Designing an antibody Fv against DNA topoisomerase I from Cellvibrionales

Target sequence, possibly a single domain of the enzyme: MTTHISAVNQKLVFARQLLRMLDAGGSSVSRTHQIAATAQSVAVQLHQAWFWHCRNIAEGYKLQDLESVTDGDSLVALLAKQGKCPGEAVELQTLQHDPNSWLSELLLAHKNIYLLPVVRKAEMDVDRLPIISLDGPAVVEWTIEAAQLWLQSLQELIDRHREMMIEF

Starting Fv, with heavy chain (HC) and light chain (LC) each numbered sequentially: VH: QVQLVQSGGGVVQPGRSLKLSCLASGYTISKHVMNWVKQRPGRGLEWIGRIKTLSGNTHYNQDFKDRFTISRDKSKNTLYLQMNSLRPEDTAVYYCARRKDFAFEDWGQGTLVTVSS VL: DIQMTQSPSTLSASVGDRVTITCKASENVGLLLSWYQQKPGKAPKLLIYGISKLQTGVPSRFSGSGSGTDFTLTISSLQPDDFATYYCGQLLGSDSTFGQGTKVEVK

Predicted starting complex, target first:
């Protein structure tokens, strides 16, 4: 049993617990902040699960330099140096670069947590807190629906990859 | 099981507008990328555009972006294609399609639009 | 735009023949290459996704191969039900695009 599998599982559990703890109470300003804080925290946990999953795949294919694996691109490139091109690695790389995939959206949302906000004054509402957004077309609205989709999609991907790797 | 049932086609005169519908069953469209595809009689498949149903974000083939608009109603589980300023070359079968990660996995039965005077 | 070029445009074959259809992308499409079958008056039907993965319910005589920009659909032993038009499609670009189609006809 590898520590990478345990790290992935831990982050998935953390994401589920965050969503479960979200209060189902009535609408309020506090509710809006709870939703945003929860969705951002879920994105952080799922980004970490994805990161460790890339390393879990690398470890399963006996890559020597696991610490250099940081994403789908490094995973594919480093495995190629050892003459290997597993479908799981190519799938992660493909999803990372597909602008329509749930993975690229998760990664963009996670990146946006660390960028300075842009407030659009013309859209401000008296009963609504400003939504922090990025410049240009990449506007992230933090919703429970998005966080649930990312969790479900990542869990399904990981389960399918683990099943493929058991067959080795 | 997923089904996409289309409606709203017909014969229209040039310059008119038409709105096509695509009703989904067996899943909630809000979790998927939905697409429209055009096929002129005896011709190949031409992608029109897609909507990320959860956010409402759209992207269009340049040839259609000025006249065609993709929208959805999450409460009715329905995808729409609004076609304006119709031309004879818009005569085609129009398909809605659900994208699951790597392919257009599910297709509607198609809706014929005929633009003639 | 990623352009998809299929060949041949038309192919005459007999039942039992091995049929090969090729598709070339103008850029690397990763795993986002798929094959569709279309019969007259019907919607396209997904055959192959992820370059080589067989969709549920599709006969095993269909197979997909290739990588990067060059892809192949193979029908190992053509059956009467296989006379149709076949399309490749890519989903990596901002626009999705299809090959122009290959019609497989009775010889």
């Amino acid at each position: 049993m590898t520590t990478h599998i345990s790290a992935v599982n831990q982050k998935l559990v953390f994401a589920r617990q965050l969503l479960r703890m979200l209060d189902a109470g009535g609408s309020s300003v506090s509710r809006t902040h709870q939703i945003a804080a929860t969705a951002q925290s879920v994105a952080v946990q799922l980004h970490q699960a994805w990161f460790w999953h890339c390393r879990n795949i690398a470890e399963g294919y006996k890559l020597q330099d696991l610490e250099s694996v940081t994403d789908g691109d490094s995973l594919v490139a480093l495995l190629a140096k050892q003459g290997k091109c597993p479908g799981e690695a190519v799938e992660l790389q493909t999803l990372q670069h597909d602008p329509n995939s749930w993975l690229s959206e998760l990664l963009l949302a996670h990146k946006n947590i660390y960028l300075l906000p842009v407030v659009r004054k013309a859209e401000m509402d008296v009963d609504r807190l400003p939504i922090i957004s990025l410049d240009g077309p990449a506007v992230v609205e933090w919703t429970i629906e998005a966080a649930q989709l990312w969790l479900q999609s990542l869990q399904e991907l990981i389960d399918r990859h683990r099943e493929m790797m058991i067959e080795f | 099981q997923v089904q996409l049932v289309q409606s709203g086609g017909g014969v229209v005169q040039p310059g008119r507008s038409l709105k096509l519908s695509c009703l989904a069953s067996g899943y909630t469209i809000s979790k998927h990328v939905m697409n429209w595809v055009k096929q002129r009689p005896g011709r190949g498949l031409e992608w029109i555009g897609r909507i990320k149903t959860l956010s409402g974000n759209t992207h269009y083939n340049q040839d259609f972006k000025d006249r065609f608009t993709i929208s959805r109603d999450k409460s009715k589980n329905t995808l729409y294609l609004q076609m304006n300023s119709l031309r004879p070359e818009d005569t085609a079968v129009y398909y809605c399609a659900r994208r699951k990660d790597f392919a257009f996995e599910d297709w509607g039965q198609g809706t014929l639009v005929t633009v003639s005077s | 735009d990623i352009q998809m070029t299929q060949s041949p445009s038309t192919l005459s074959a007999s039942v039992g023949d091995r049929v090969t259809i090729t598709c070339k992308a103008s850029e690397n499409v990763g795993l986002l290459l798929s094959w569709y079958q279309q019969k007259p008056g019907k919607a396209p039907k997904l055959l192959i996704y992820g370059i080589s993965k067989l969709q549920t319910g599709v006969p095993s005589r269909f197979s997909g191969s290739g990588s990067g920009t060059d892809f192949t659909l193979t029908i190992s032993s053509l059956q009467p039900d296989d006379f149709a038009t076949y399309y490749c499609g890519q989903l990596l670009g901002s626009d999705s695009t299809f090959g122009q189609g290959t019609k497989v006809e009775v010889k």

All structures here are computer models, and the effects on binding are predicted from their interfaces, not measured.

1. What happens with LC K53W, in CDR-L2? Result: Predicted affinity falls. LC Lys53 has no steady target contact, whereas tryptophan rests against target Glu91. Elsewhere, HC Lys52 stops packing against target Glu105. The new contact may not make up for that loss, and the starting design remains the template.

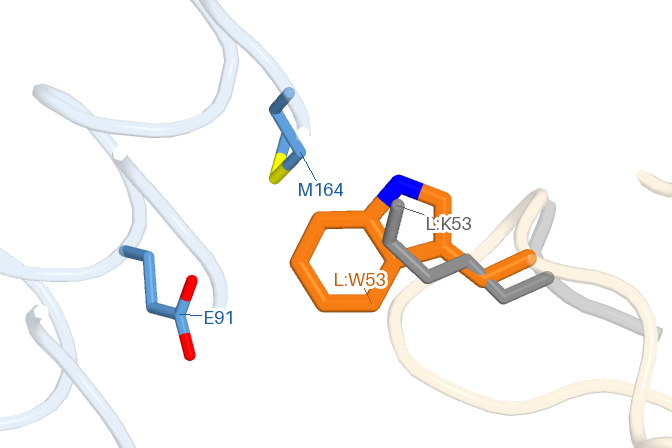
LC K53W with target Glu91 and Met164, showing the old side chain in gray, the new one in orange and target residues in blue. Here and below, any dashes link polar atoms that lie close in one sampled model; the discussion ignores those that don't recur across predictions.

2. How does LC G93L, in CDR-L3, affect the interface? Result: The replacement is predicted to be severely damaging. LC Gly93 only grazes target Asn100, and with leucine the complex cannot be modelled reliably. The position may lack room for a side chain, or the CDR may need glycine's flexibility.

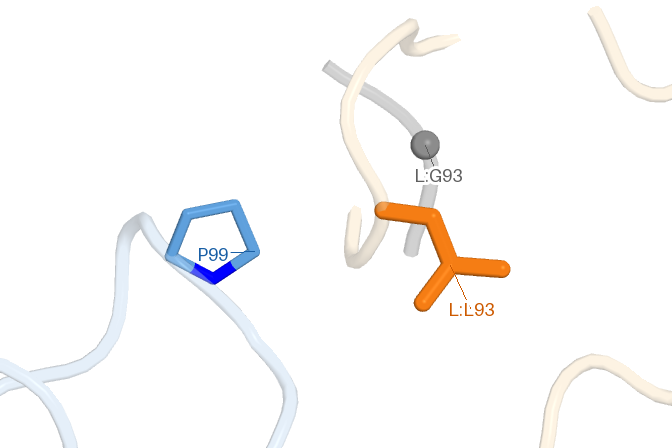
LC G93L beside target Pro99.

3. What follows from pairing HC R99G with HC D101Y in CDR-H3? Result: The pair is expected to reduce affinity sharply. HC Arg99 forms a salt bridge with target Asp98, while HC Asp101 lies at the fringe of target Asp98 and Trp102. The candidate has no dependable binding arrangement. Glycine cannot supply the salt bridge, a plausible cost, but the two effects cannot be separated.

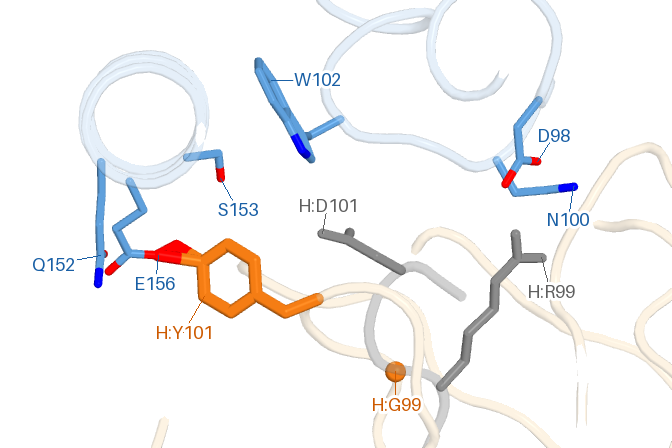
HC R99G and D101Y near target Asp98, Asn100 and Trp102.

4. How does HC L54V, in CDR-H2, compare with the template? Result: The modelled interface deteriorates. HC Leu54 lies against Glu145 and Ala146 on a target helix; valine keeps Ala146 but exchanges Glu145 for Leu149. Both side chains are hydrophobic, so leucine's longer reach probably suits this surface better.

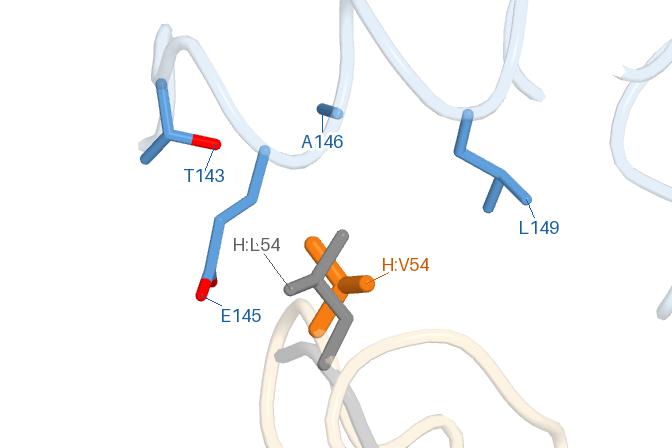
HC L54V with target Glu145, Ala146 and Leu149.

5. What do HC R50Y and HC K52V do together in CDR-H2? Result: Predicted affinity drops steeply. In the template, HC Arg50 hydrogen-bonds to target Asn100. HC Lys52 hydrogen-bonds to the backbone of target Pro99, packs against Asn100 and Glu105, and forms a salt bridge with Glu105. The candidate's placement is uncertain. Removing two positive charges from an acidic surface may be responsible, though neither replacement is tested alone.

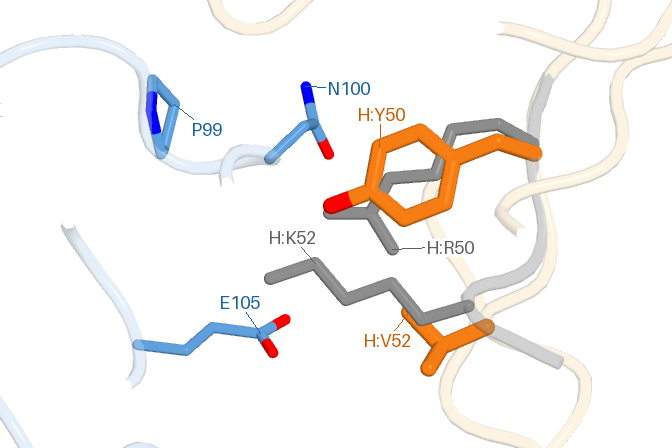
HC R50Y and K52V, overlaid on the template's pose, with target Pro99, Asn100 and Glu105.

6. What is the effect of HC R99F alone? Result: It is predicted to be highly damaging, and no reliable complex emerges. Phenylalanine offers bulk but neither a charge nor a hydrogen-bond donor to replace the arginine's salt bridge with target Asp98. This suggests that the carboxylate needs a polar partner.

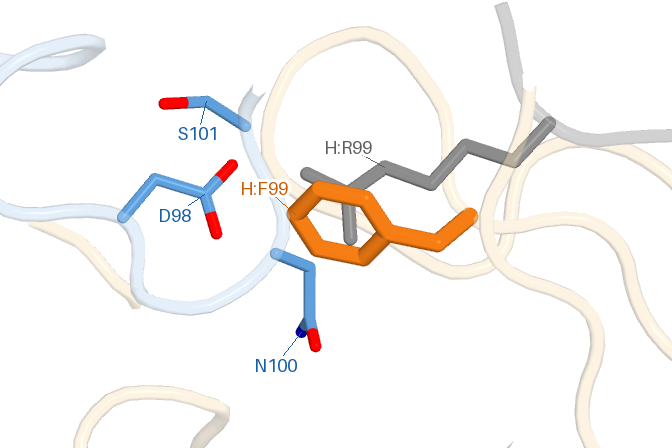
HC R99F beside target Asp98, Asn100 and Ser101.

7. How does HC R99F fare alongside LC L32I, in CDR-L1? Result: This candidate is expected to reduce affinity greatly. LC Leu32 sits against target Thr94 and Asp98, so both replacements alter the surroundings of Asp98. Again the binding arrangement is unresolved. Isoleucine does not rescue the phenylalanine, and its own effect remains unknown.

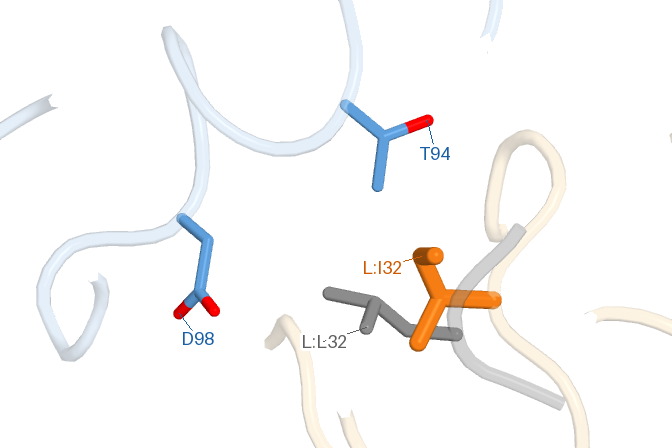
LC L32I, overlaid on the template's pose, with target Thr94 and Asp98.

8. What comes of combining HC R99Y with LC L32G? Result: Predicted affinity rises markedly, and this candidate becomes the template. In place of the salt bridge, HC Tyr99 hydrogen-bonds to target Asp98 and packs against Asp98 and Asn100. LC Gly32 gives up leucine's packing and only brushes target Thr94. The neighbours adjust too: HC Val33 now meets target Asn100, HC Phe102 gains Thr94, and HC Arg50 trades its Asn100 hydrogen bond for packing on Pro99. HC Lys52 stops packing against Asn100 and Glu105. Tyrosine's hydroxyl plausibly supplies the polar partner that phenylalanine lacks, and glycine may make room, but the gain belongs to the pair.

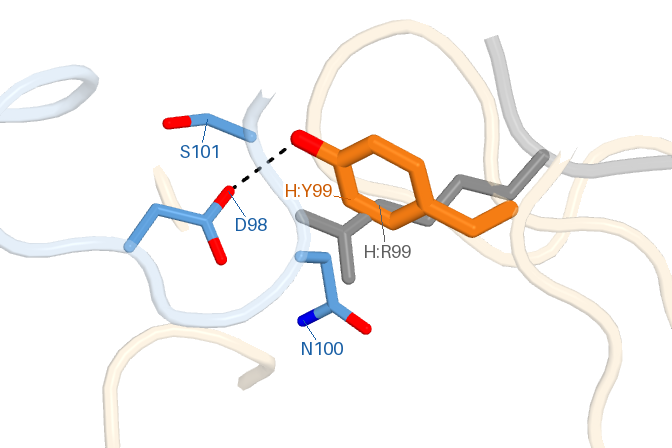
HC R99Y with target Asp98, Asn100 and Ser101.

9. How does this template respond to HC K52F? Result: The modelled interface deteriorates badly, leaving no trustworthy placement. HC Lys52 donates a hydrogen bond to the backbone of target Pro99, which a phenylalanine side chain cannot do. The lysine's flexible reach and charged tip both seem relevant here.

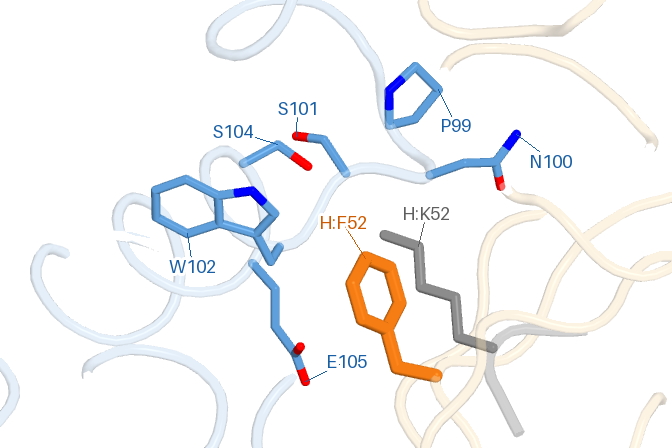
HC K52F near target Pro99, Asn100 and Glu105.

10. What about HC K52I together with LC L31S, in CDR-L1? Result: A large fall in affinity is predicted, and the model does not settle on a convincing complex. Isoleucine cannot make the lysine's bond to target Pro99. LC Leu31 covers target Val90, Glu91 and Thr94 and bonds to Thr94 through its backbone; serine offers much less packing surface. Either replacement could account for the outcome.

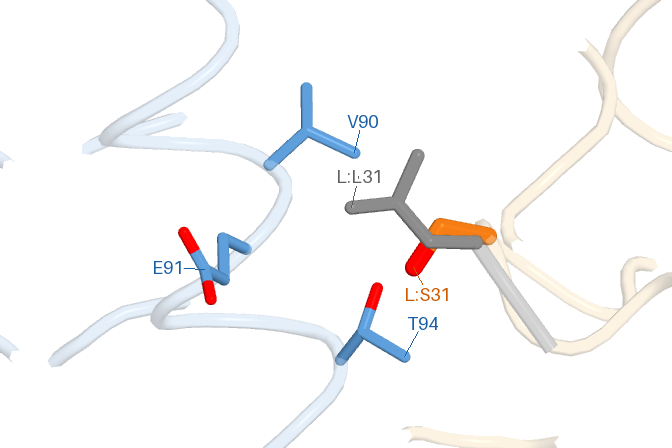
LC L31S, overlaid on the template's pose, with target Val90, Glu91 and Thr94.

11. What does HC Y99H change? Result: It is expected to reduce affinity substantially. Histidine still packs against target Asn100 but loses both of tyrosine's interactions with Asp98, probably because it is too short. HC Arg50 shifts from target Pro99 back to Asn100, HC Lys52 regains packing on Glu105, and LC Leu92 loses His97. A polar ring alone appears insufficient unless it engages Asp98.

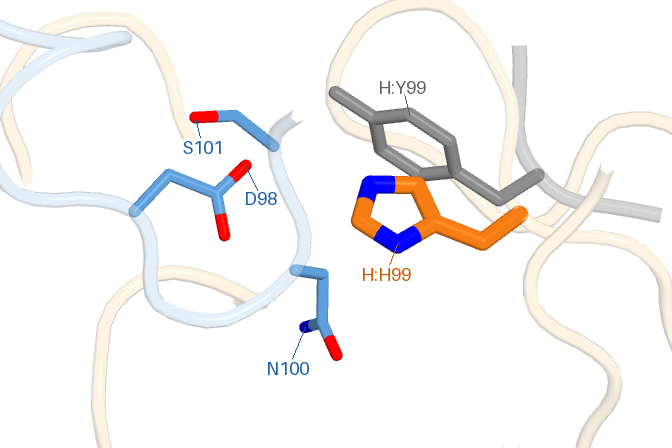
HC Y99H beside target Asp98, Asn100 and Ser101.

12. Where does LC V29T, in CDR-L1, leave the design? Result: The replacement is predicted to be tolerated, with affinity essentially unchanged. Valine and threonine are similar in shape, and each makes only glancing contact with target Thr94, so the added hydroxyl seems to matter little. The template keeps valine.

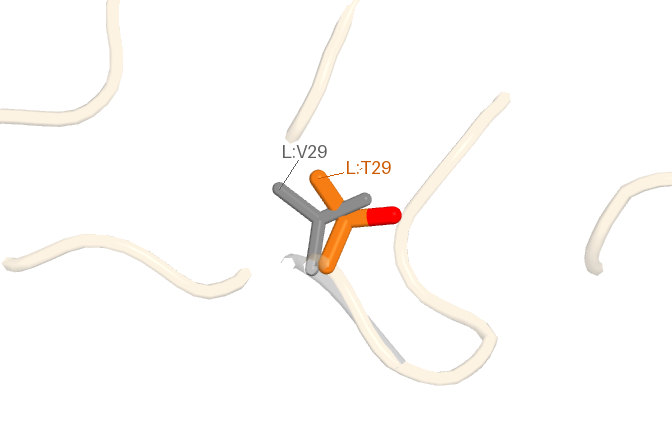
LC V29T, with no target residue close enough to be drawn.

13. How do HC Y99N and LC G93D perform together? Result: Predicted affinity falls a long way. HC Asn99 loses the tyrosine's hold on target Asp98 and only skims Asn100. LC Asp93, like glycine, scarcely meets target Pro99. HC Arg50 recovers contact with target Asn100, but LC Leu91 loses its backbone hydrogen bond to that residue. The outcome fits a need to reach Asp98, although the added negative charge could also contribute.

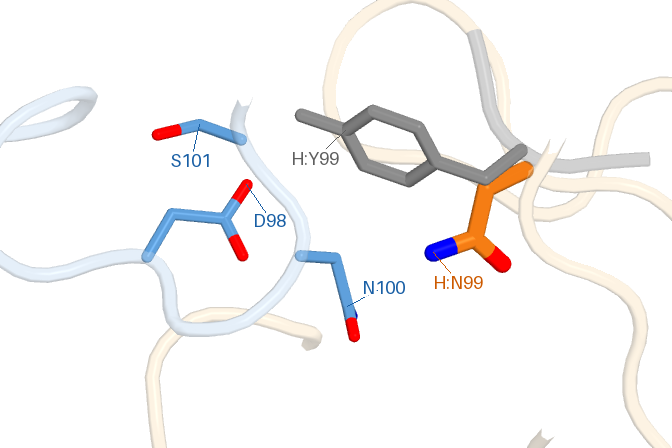
HC Y99N with target Asp98, Asn100 and Ser101.

14. What happens with LC L31R? Result: The modelled interface deteriorates considerably. Arginine retains leucine's packing against target Val90 and Glu91 and the backbone hydrogen bond to Thr94, but no longer packs against Thr94. It forms no salt bridge with Glu91. A compact hydrophobic side chain apparently fits this helix face better than a long charged one.

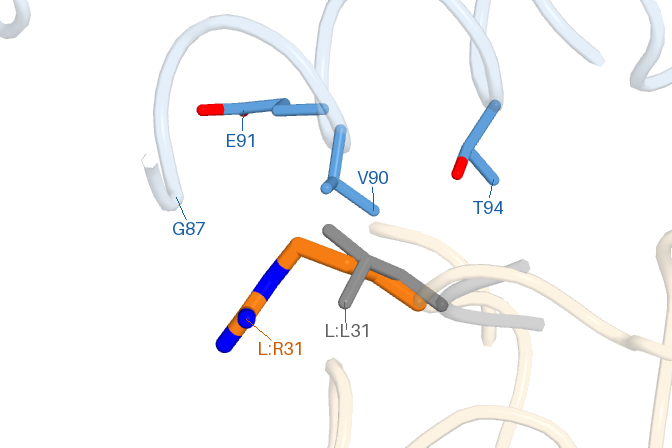
LC L31R with target Val90, Glu91 and Thr94.

15. What is the outcome of HC L54G with HC F102Y, in CDR-H3? Result: The pair is predicted to be strongly damaging. HC Gly54 loses leucine's packing on target Glu145 and Ala146, leaving a faint contact with Glu141. HC Tyr102 keeps phenylalanine's contacts with target Thr94 and Leu95, while a hydrogen bond replaces the packing on Glu91. Candidate 4 makes the shortening of HC Leu54 a likely cost, but tyrosine's separate effect is unknown.

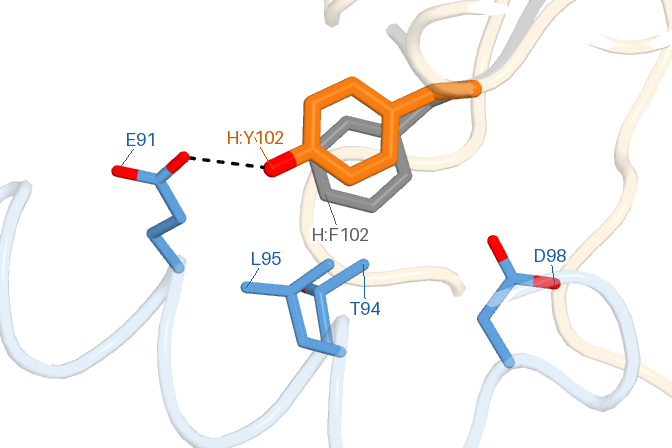
HC F102Y with target Glu91, Thr94 and Leu95.

16. How do HC V33L, in CDR-H1, and LC L91D, in CDR-L3, affect binding? Result: They are expected to reduce affinity severely, and the complex becomes uncertain. Both positions meet target Asn100, HC Val33 by packing and LC Leu91 through a backbone hydrogen bond. Extra bulk or a new charge could disturb this junction, and the candidate does not distinguish between them.

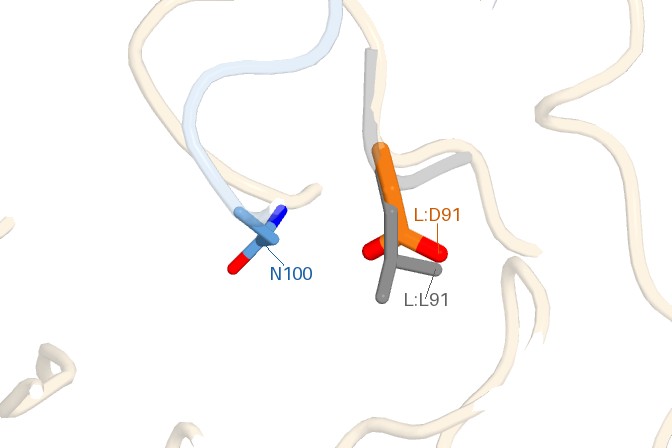
LC L91D, overlaid on the template's pose, beside target Asn100.

17. What follows from LC G30L, in CDR-L1? Result: The replacement is predicted to be advantageous and enters the template. LC Gly30 hardly reaches target Thr94, whereas leucine packs against both Gln93 and Thr94. LC Leu92 gives up its own packing on Thr94, but covering more of the helix with a nonpolar side chain appears to outweigh this.

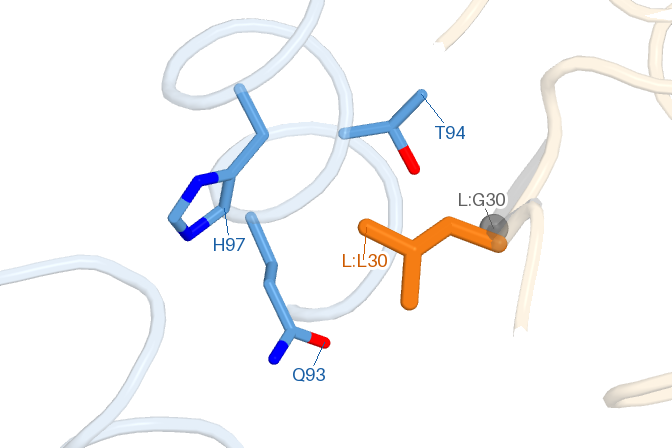
LC G30L with target Gln93, Thr94 and His97.

Candidate 17 is the best design overall. It carries HC R99Y, LC L32G and LC G30L, its interface is modelled with confidence, and its predicted affinity is far above that of the starting Fv.

Final sequence: VH: QVQLVQSGGGVVQPGRSLKLSCLASGYTISKHVMNWVKQRPGRGLEWIGRIKTLSGNTHYNQDFKDRFTISRDKSKNTLYLQMNSLRPEDTAVYYCARYKDFAFEDWGQGTLVTVSS VL: DIQMTQSPSTLSASVGDRVTITCKASENVLLGLSWYQQKPGKAPKLLIYGISKLQTGVPSRFSGSGSGTDFTLTISSLQPDDFATYYCGQLLGSDSTFGQGTKVEVK

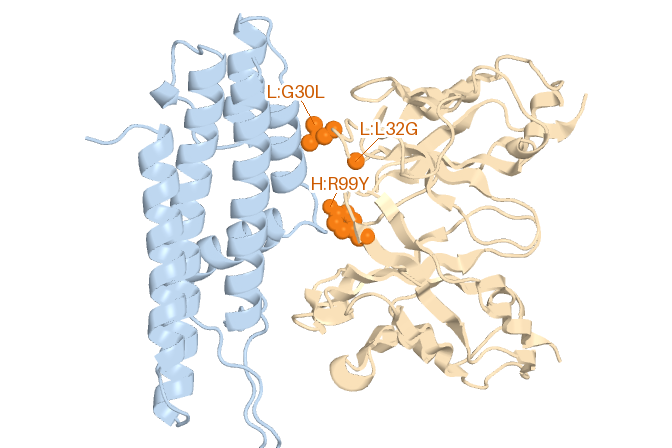
The final complex, with the target in pale blue, the binder in pale orange and side chains that differ from the start as orange spheres.

What does this target want from a binder? At the target loop from Asp98 to Asn100, the predictions favor polar partners with enough reach. HC Tyr99, introduced together with LC Gly32, bonds to Asp98, and HC Lys52 bonds to the Pro99 backbone. HC Val33, HC Arg50 and the backbone of LC Leu91 complete the contacts around this loop.

On the target helices, the predictions favor hydrophobic packing. LC Leu30, LC Leu31, LC Leu92 and HC Phe102 cover the stretch from Val90 to Asp98, while HC Leu54 meets Glu145 and Ala146.

The models argue against a short or purely nonpolar side chain at HC 99, a hydrophobic one at HC 52, a shorter one at HC 54, arginine at LC 31 and tryptophan at LC 53. They also favor keeping glycine at LC 93. A new contact is not enough in itself: the favored replacements add coverage while keeping a partner for target Asp98 and the bond to Pro99.